# Reading an interface: a minibinder against an Orientia DUF721 protein

The starting design was a 67-residue minibinder that laid two helices against its target, a DUF721 domain-containing protein from Orientia.

Target sequence: MQLISKTTFQIIRNILSSKYGKEYADIVLYWDKIVGPKLQGQSYPYKVIYPKNSNNCTLYVNVYDSVTNLELNFQREIITEKIAIYLGYKSIKKVVINLKPTLNNKN

Starting binder: DIEPYGASDIHSPSDVKAFIRVLIKHNEAEIAASGASKSTKKKMRKDMRRILGLVEVVLMQMVADNQ

A model of the two together, with the target as the first chain:
Amino acid sequence: MQLISKTTFQIIRNILSSKYGKEYADIVLYWDKIVGPKLQGQSYPYKVIYPKNSNNCTLYVNVYDSVTNLELNFQREIITEKIAIYLGYKSIKKVVINLKPTLNNKN
Amino acid sequence: DIEPYGASDIHSPSDVKAFIRVLIKHNEAEIAASGASKSTKKKMRKDMRRILGLVEVVLMQMVADNQ
């Protein structure tokens, strides 16, 4: 991967893993690849929830606008498949997309 | 020096900005030293800024959630 140095990759991975788990860290680091170039910069992964008594890990994603909200909602299953490709195993079963107007905040 | 940074060093938006600034400086130096062509270095800088911009957003949200 030519996006950042291996040292930088490992430091970010360690910081995110220590707070939010290994799967979340990798999802963040691969996020641009997961959503593809058309939607880059329009969303970010917010958290992963690991239910204690099931393997239904859920990814929560924030988006900045309603068009991206609609587009990503249609792609939820594709997103889980892309995550499995980059992580090397199926880790996320459900994706929840939340609209957050951070970029255009008038309030 | 990016090696001392851990999760315990990032508590505020200014900590996030300082951390990202250090990572950018480190990666700029590695790109400059790489021996790659001018056009390849331009692409490497663009890609580096895109991913570090995403990381900055994520860390800002985490700090906000912990406040």

On the binder's first helix, Phe19 and Leu23 covered target Thr8, Ile11, Ile12 and Ile15, while binder His26 and Asn27 hydrogen-bonded around target Ser5. The second helix ran from target Leu3 and Ile4 toward an aromatic surface including Trp31, Tyr44 and Tyr46. Along the way, binder Arg50 formed a salt bridge with target Asp32.

Every structure and binding outcome here came from computation rather than measurement. Each design was built on the best one so far, called the reference, and compared with it. Mutations always refer to the binder.

## 1. Leu54Asn, Met62Leu and Asn66Ile

Leu54Asn, Met62Leu and Asn66Ile were worth a look, because together they greatly impaired predicted binding. Binder Leu54 had rested on target Trp31 and Tyr44, and binder Met62 on target Tyr20, while binder Asn66 only grazed target Lys19. The mutant could not be placed reliably. A polar amide may have suited the aromatic surface poorly, but Leu54Asn was not tested alone.

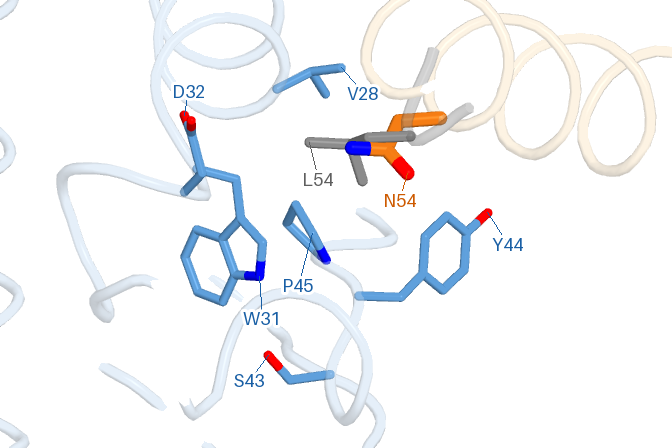
Leu54Asn near target Trp31 and Tyr44, with the old side chain gray, the new one orange and target residues blue. Here and below, any dashes link polar atoms that lie close in one sampled model; a bond that most other predictions lack is treated as absent in the text.

## 2. Val57Met

The Val57Met variant was assessed next, and its predicted binding was on par with the reference. Methionine lay against target Tyr44 as valine had, suggesting that extra length offered little here. The starting design remained the reference.

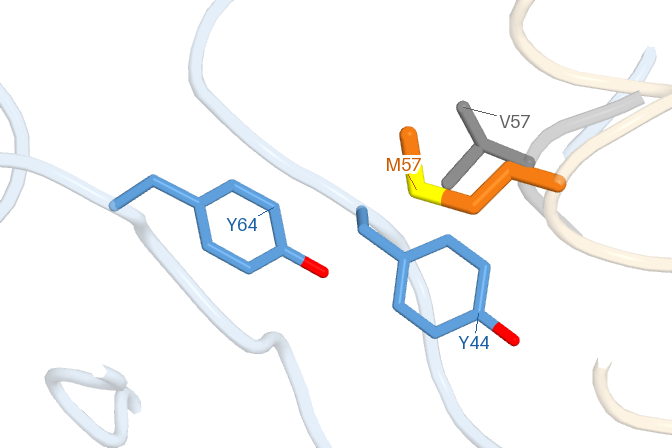
Val57Met beside target Tyr44 and Tyr64.

## 3. Arg50Leu and Asp65Met

Under Arg50Leu and Asp65Met, computed affinity hardly moved. Binder Leu50 gave up the salt bridge to target Asp32 and hydrogen-bonded to target Gln40 through backbone instead. Binder Met65 settled on target Tyr46, which aspartate had only brushed, and the whole binder shifted. Either the salt bridge mattered little or other changes offset its loss. Neither mutation was kept.

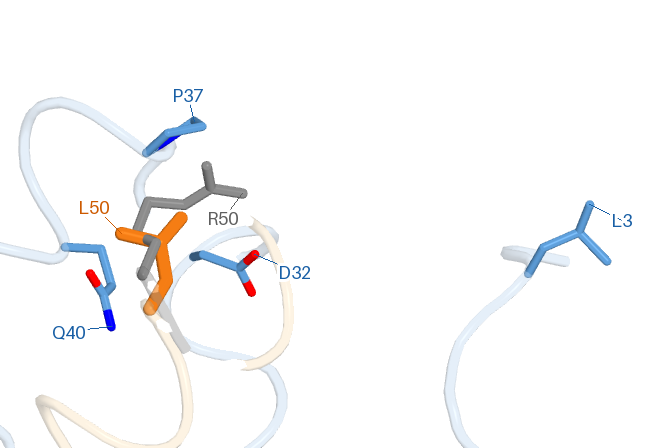
Arg50Leu with target Leu3, Asp32, Pro37 and Gln40.

## 4. Leu59Phe

With Leu59Phe engineered in, the binder was predicted to be a tighter partner. Leucine at this second-helix position had scarcely reached target Ile15 and Leu16, whereas phenylalanine pressed against both and against target Ile12. The larger ring probably filled hydrophobic space that leucine had left open. Although binder Arg50 lost its hydrogen bond to target Gln40, this design became the reference.

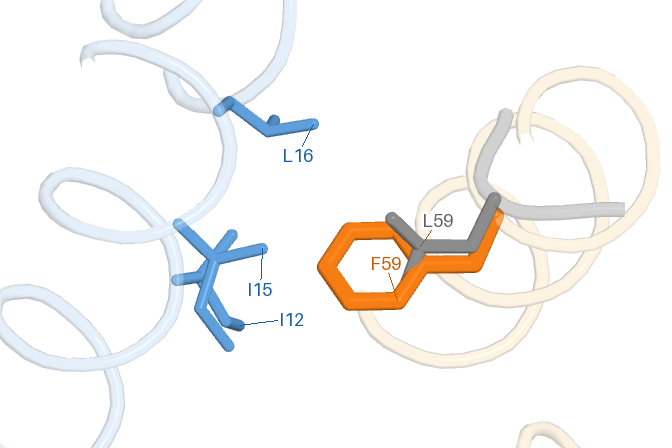
Leu59Phe beside target Ile12, Ile15 and Leu16.

## 5. Ala7Glu, His26Asn and Phe59Ala

Ala7Glu, His26Asn and Phe59Ala together seemed to hurt predicted binding badly. In the reference, binder Ala7 had skimmed the target from a loop, binder His26 had hydrogen-bonded to target Ser5, and binder Phe59 had covered the hydrophobic patch. No dependable arrangement emerged for the mutant. Removing the ring was a plausible cause, though the other mutations may have contributed.

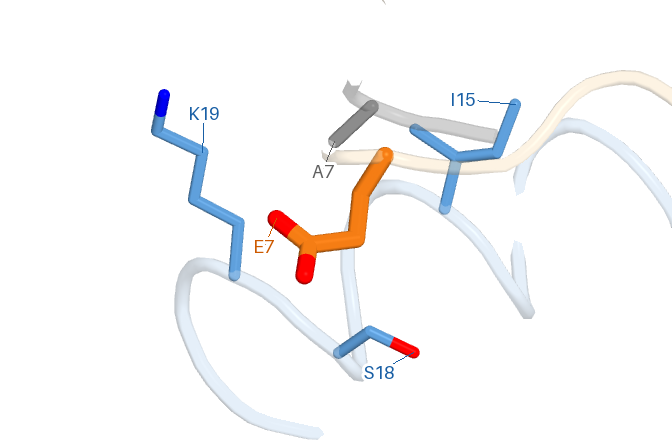
Ala7Glu near target Ile15, Ser18 and Lys19.

## 6. Met48Phe, Val58Met and Asp65Tyr

The Met48Phe, Val58Met and Asp65Tyr variant was expected to bind far less strongly. Binder Val58 had nestled among target Leu16, Tyr24 and Val28, while binder Met48 and Asp65 made only marginal contact. Each mutation enlarged a second-helix side chain, so crowding was possible, but the modelled complex was too uncertain to show it.

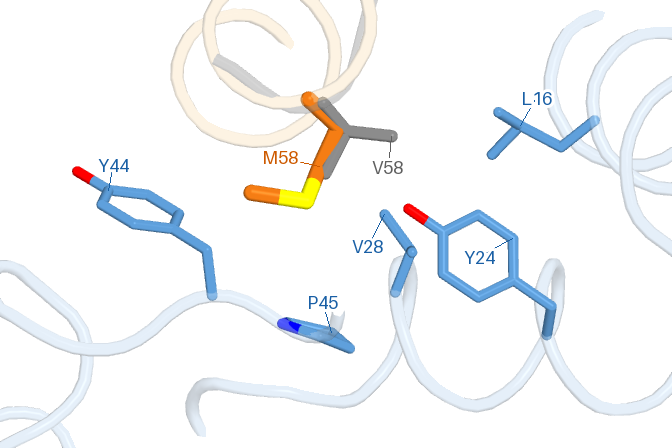
Val58Met among target Leu16, Tyr24, Val28, Tyr44 and Pro45.

## 7. Asp65Leu

Asp65Leu merited attention because it impaired predicted binding. Near the end of the second helix, aspartate had lightly touched target Tyr20 and Tyr46, and leucine kept only the glancing contact with Tyr20. So small a difference did not explain the decline. Aspartate stayed.

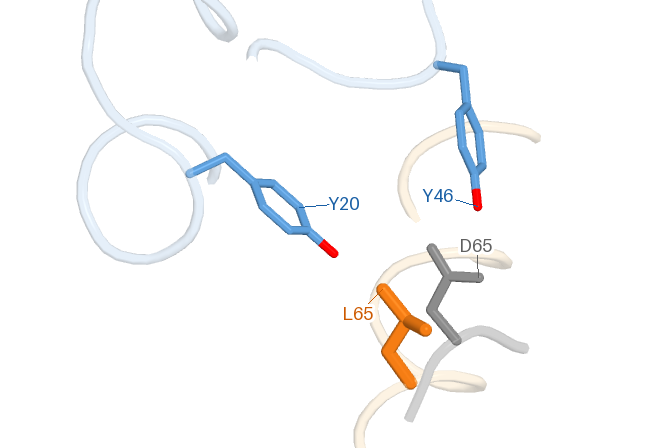
Asp65Leu near target Tyr20 and Tyr46.

## 8. Val58Ala

For the Val58Ala variant, computed binding was level with the reference. Alanine still met target Leu16 but no longer lay against target Tyr24 and Val28. Meanwhile, binder Gln61 gained a hydrogen bond to the backbone of target Tyr46, and the backbone of binder Met62 gained one to target Tyr20. These may have compensated for the smaller side chain. Valine was retained.

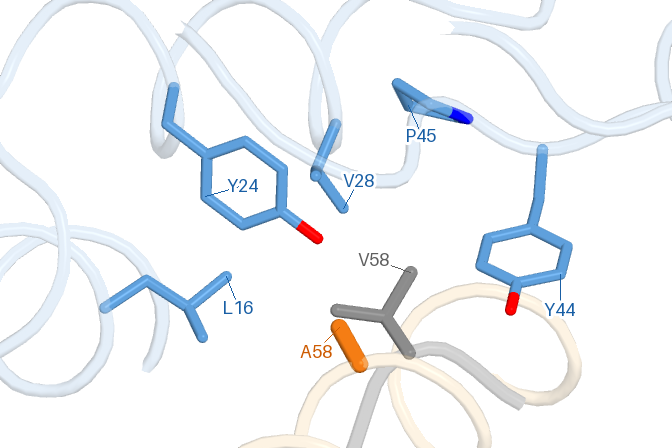
Val58Ala among target Leu16, Tyr24 and Val28.

## 9. Phe19Leu and Leu52Phe

Under Phe19Leu and Leu52Phe, predicted affinity moved downward. Binder Phe19 had covered target Ile11 and Ile15, but leucine only just reached the latter. Binder Phe52 kept leucine's contact with target Ile4 and added target Thr8. The loss on the first helix may have outweighed that addition, although the effects were not separated. Both mutations were dropped.

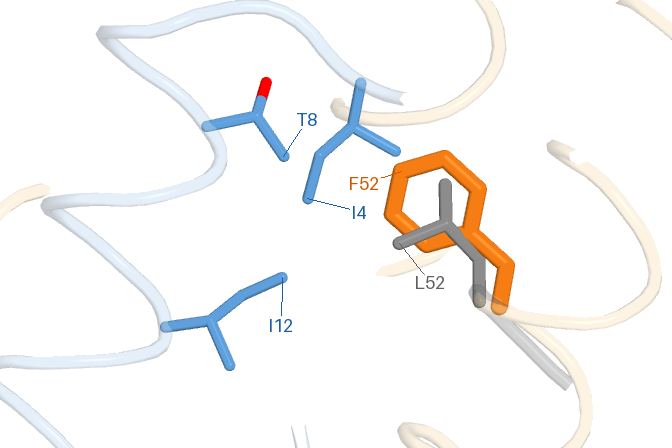
Leu52Phe beside target Ile4, Thr8 and Ile12.

## 10. Ser8Glu and Val57Ala

Once Ser8Glu and Val57Ala were introduced, the binder was modelled as an essentially unchanged partner. Binder loop position 8 had no lasting target contact with either side chain. Binder Ala57 still reached target Tyr44, suggesting that a methyl group sufficed there. The reference did not change.

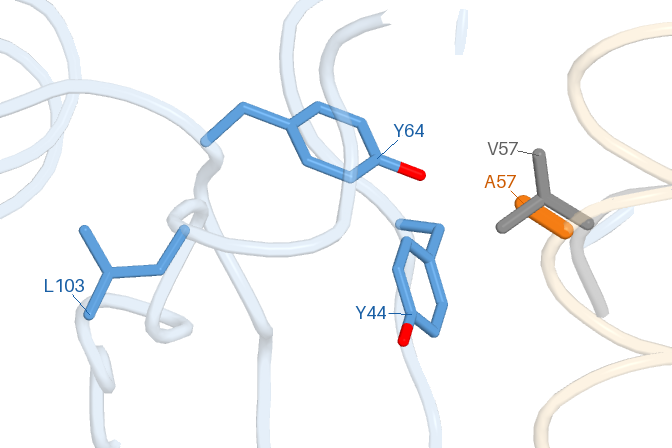
Val57Ala with target Tyr44, Tyr64 and Leu103.

## 11. Leu54Tyr

Leu54Tyr seemed not to matter for predicted binding. Tyrosine preserved leucine's contacts with target Val28, Trp31, Gln40 and Tyr44, reached target Pro45, and hydrogen-bonded to the backbone of target Val28. The richer contacts brought no clear benefit, perhaps because taking a hydroxyl out of water has its own cost. Leucine stayed.

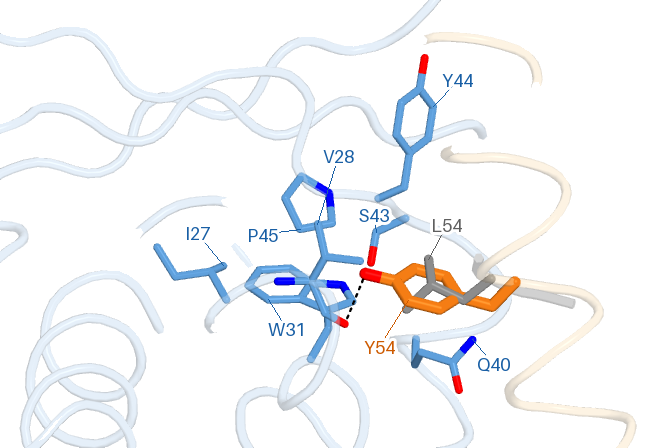
Leu54Tyr among target Val28, Trp31, Gln40, Tyr44 and Pro45.

## 12. Glu30Leu and Ile51Tyr

The Glu30Leu and Ile51Tyr variant was predicted to bind more strongly. Binder position 30 only grazed target Ser5, before and after. Binder Tyr51 maintained isoleucine's contacts with target Leu3 and Ile4 and extended to target Leu29, lying against it and hydrogen-bonding to its backbone. A ring tipped with a hydroxyl plausibly suited this mix of nonpolar side chains and accessible backbone, though a contribution from Glu30Leu could not be excluded. Both mutations entered the new reference.

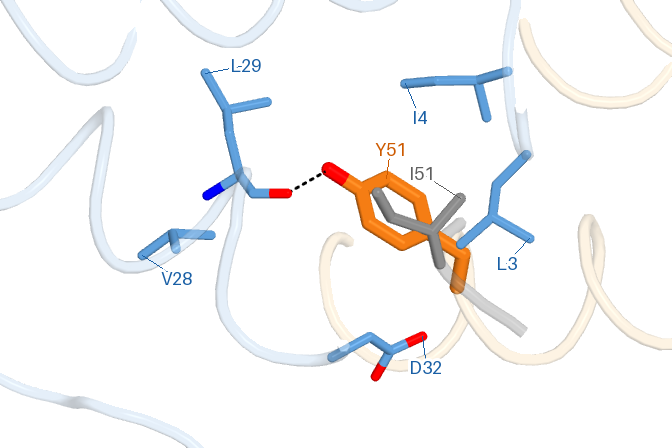
Ile51Tyr with target Leu3, Ile4, Val28, Leu29 and Asp32.

## 13. Tyr5Phe and Gly6Thr

Tyr5Phe and Gly6Thr were worth noting because they left predicted binding about where it was. Before and after, binder position 5 brushed target Ile11 and Ile15, and binder position 6 brushed only the latter. These loop positions appeared peripheral, and the pair was not adopted.

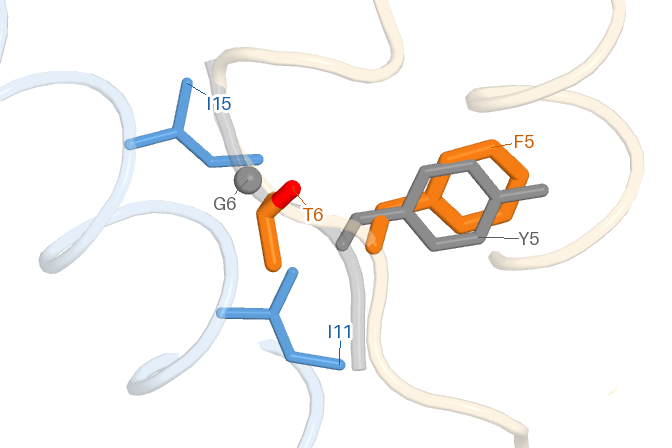
Tyr5Phe and Gly6Thr near target Ile11 and Ile15.

## 14. Glu3Asn, Phe19Lys and Leu23Asn

When the Glu3Asn, Phe19Lys and Leu23Asn variant was assessed, its computed binding was far weaker than that of the reference. Binder Phe19 and Leu23 had covered target Thr8, Ile11, Ile12 and Ile15, with binder Glu3 at the fringe. None of the replacements held a stable contact. The binder shifted, and its His26 and Asn27 lost their hydrogen bonds to target Ser5. Charged and polar groups probably could not replace hydrophobic ones against this isoleucine-rich face.

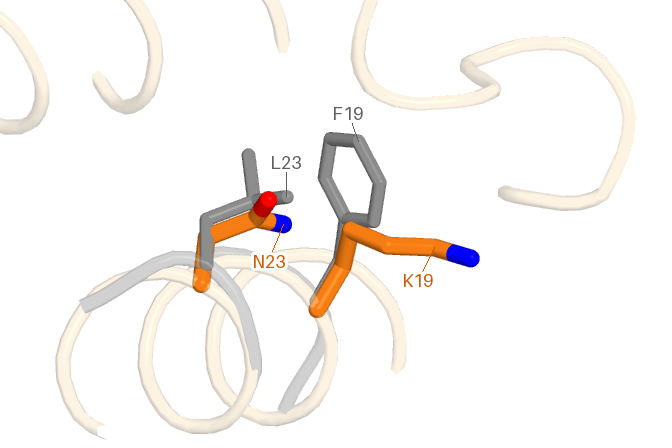
Leu23Asn and Phe19Lys, with the old binder laid onto the new pose and no target residue close enough to draw.

## 15. Ile10Val and Gln61Glu

Under Ile10Val and Gln61Glu, modelled affinity stayed about the same. Binder position 10 lost its faint contact with target Ile15. Binder Gln61 had only skimmed target Tyr20 and Tyr44 in the reference, whereas glutamate lay against Tyr44, hydrogen-bonded to it and formed a salt bridge with target Lys100. Competition from water may have limited the value of those polar interactions. Neither mutation was kept.

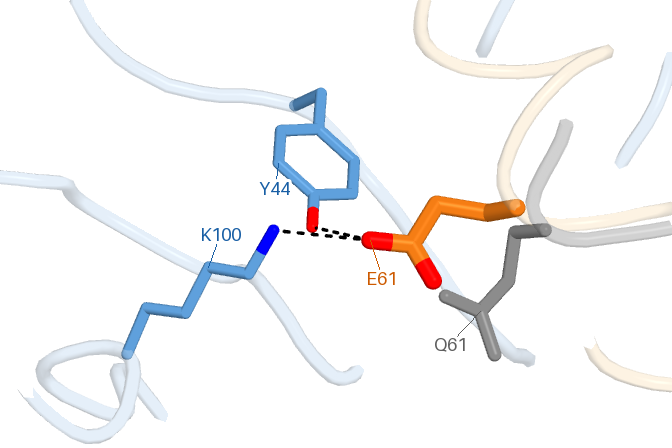
Gln61Glu with target Tyr44 and Lys100.

## 16. Ile10Ala and Val57Phe

With Ile10Ala and Val57Phe built in, the binder was predicted to be a much looser partner. Binder Ala10 lost touch with the target, while binder Phe57 kept contact with target Tyr44 and added target Leu103. Elsewhere, target Asp32 lost its salt bridge to binder Arg50 and met binder Tyr51. Losing the position 10 contact had been tolerated in design 15, so the rigid ring was suspect: it may have fitted less easily than flexible methionine or small alanine. The contacts did not settle the cause.

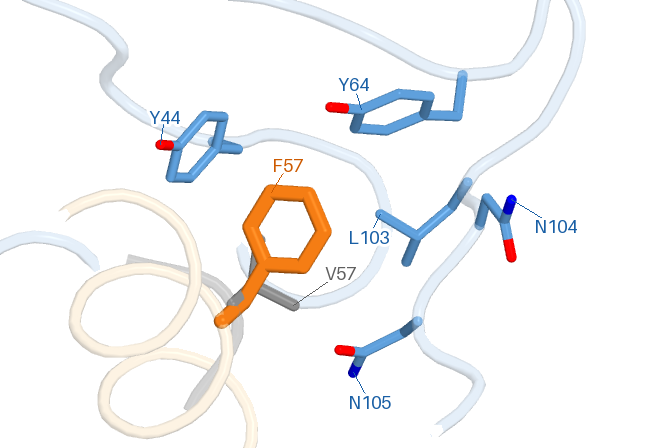
Val57Phe near target Tyr44, Tyr64 and Leu103.

## 17. Gly6Thr, Val55Ile and Val57Ala

Gly6Thr, Val55Ile and Val57Ala together seemed to help predicted binding. Each position kept its partner: binder Thr6 grazed target Ile15, binder Ile55 lay on target Ile12, and binder Ala57 on target Tyr44. Gly6Thr and Val57Ala had each appeared in neutral designs, hinting that isoleucine's extra carbon improved the fit, but no variant isolated it. All three were carried forward.

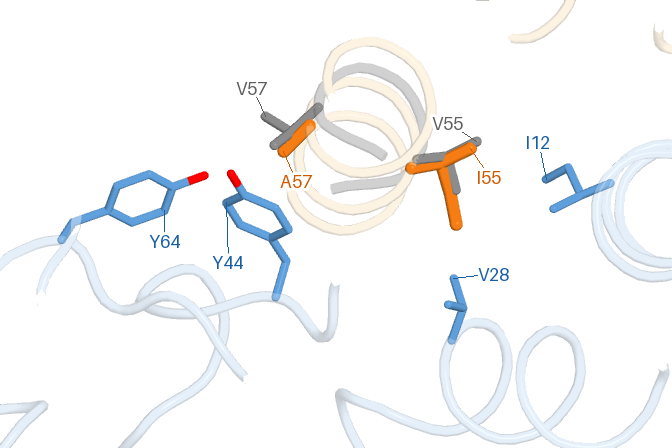
Val57Ala and Val55Ile with target Ile12, Val28, Tyr44 and Tyr64.

## What this target wants from a binder

Design 17 was the best overall, with a confidently modelled interface and far better predicted binding than the start. It carried Gly6Thr, Glu30Leu, Ile51Tyr, Val55Ile, Val57Ala and Leu59Phe.

Final binder: DIEPYTASDIHSPSDVKAFIRVLIKHNEALIAASGASKSTKKKMRKDMRRYLGLIEAVFMQMVADNQ

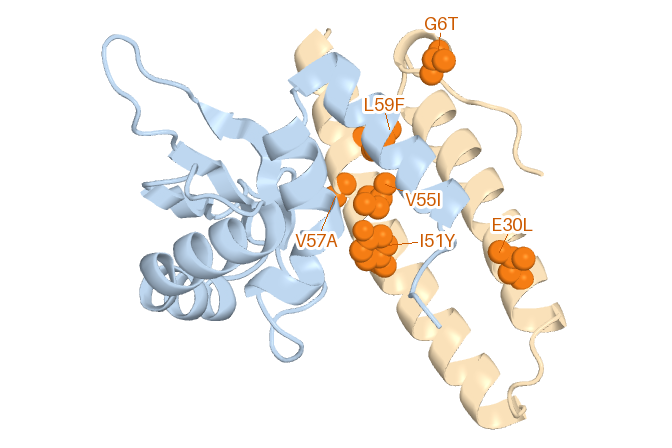
The final complex, with the target pale blue, the binder pale orange and side chains that differ from the start as orange spheres.

The predictions favored generous hydrophobic coverage of target Ile11, Ile12, Ile15 and Leu16, supplied by aromatic rings at binder positions 19 and 59 and aliphatic side chains at 23 and 55. Binder Phe59 had the clearest support, since it helped on its own. The favored designs also set binder Tyr51 against target Leu3, Ile4 and Leu29, kept a large hydrophobic residue at binder position 54 against target Trp31 and Tyr44, and retained hydrogen bonds from binder His26 and Asn27. Small side chains sufficed at binder positions 57 and 58.

The predictions disfavored leucine at binder position 65. They also went against designs with polar residues at binder positions 19, 23 or 54, no ring at 19 or 59, or phenylalanine at 57, although those warnings came from combined mutations. An added hydrogen bond or salt bridge did not reliably improve predicted binding, so the better-supported priority was a close hydrophobic fit.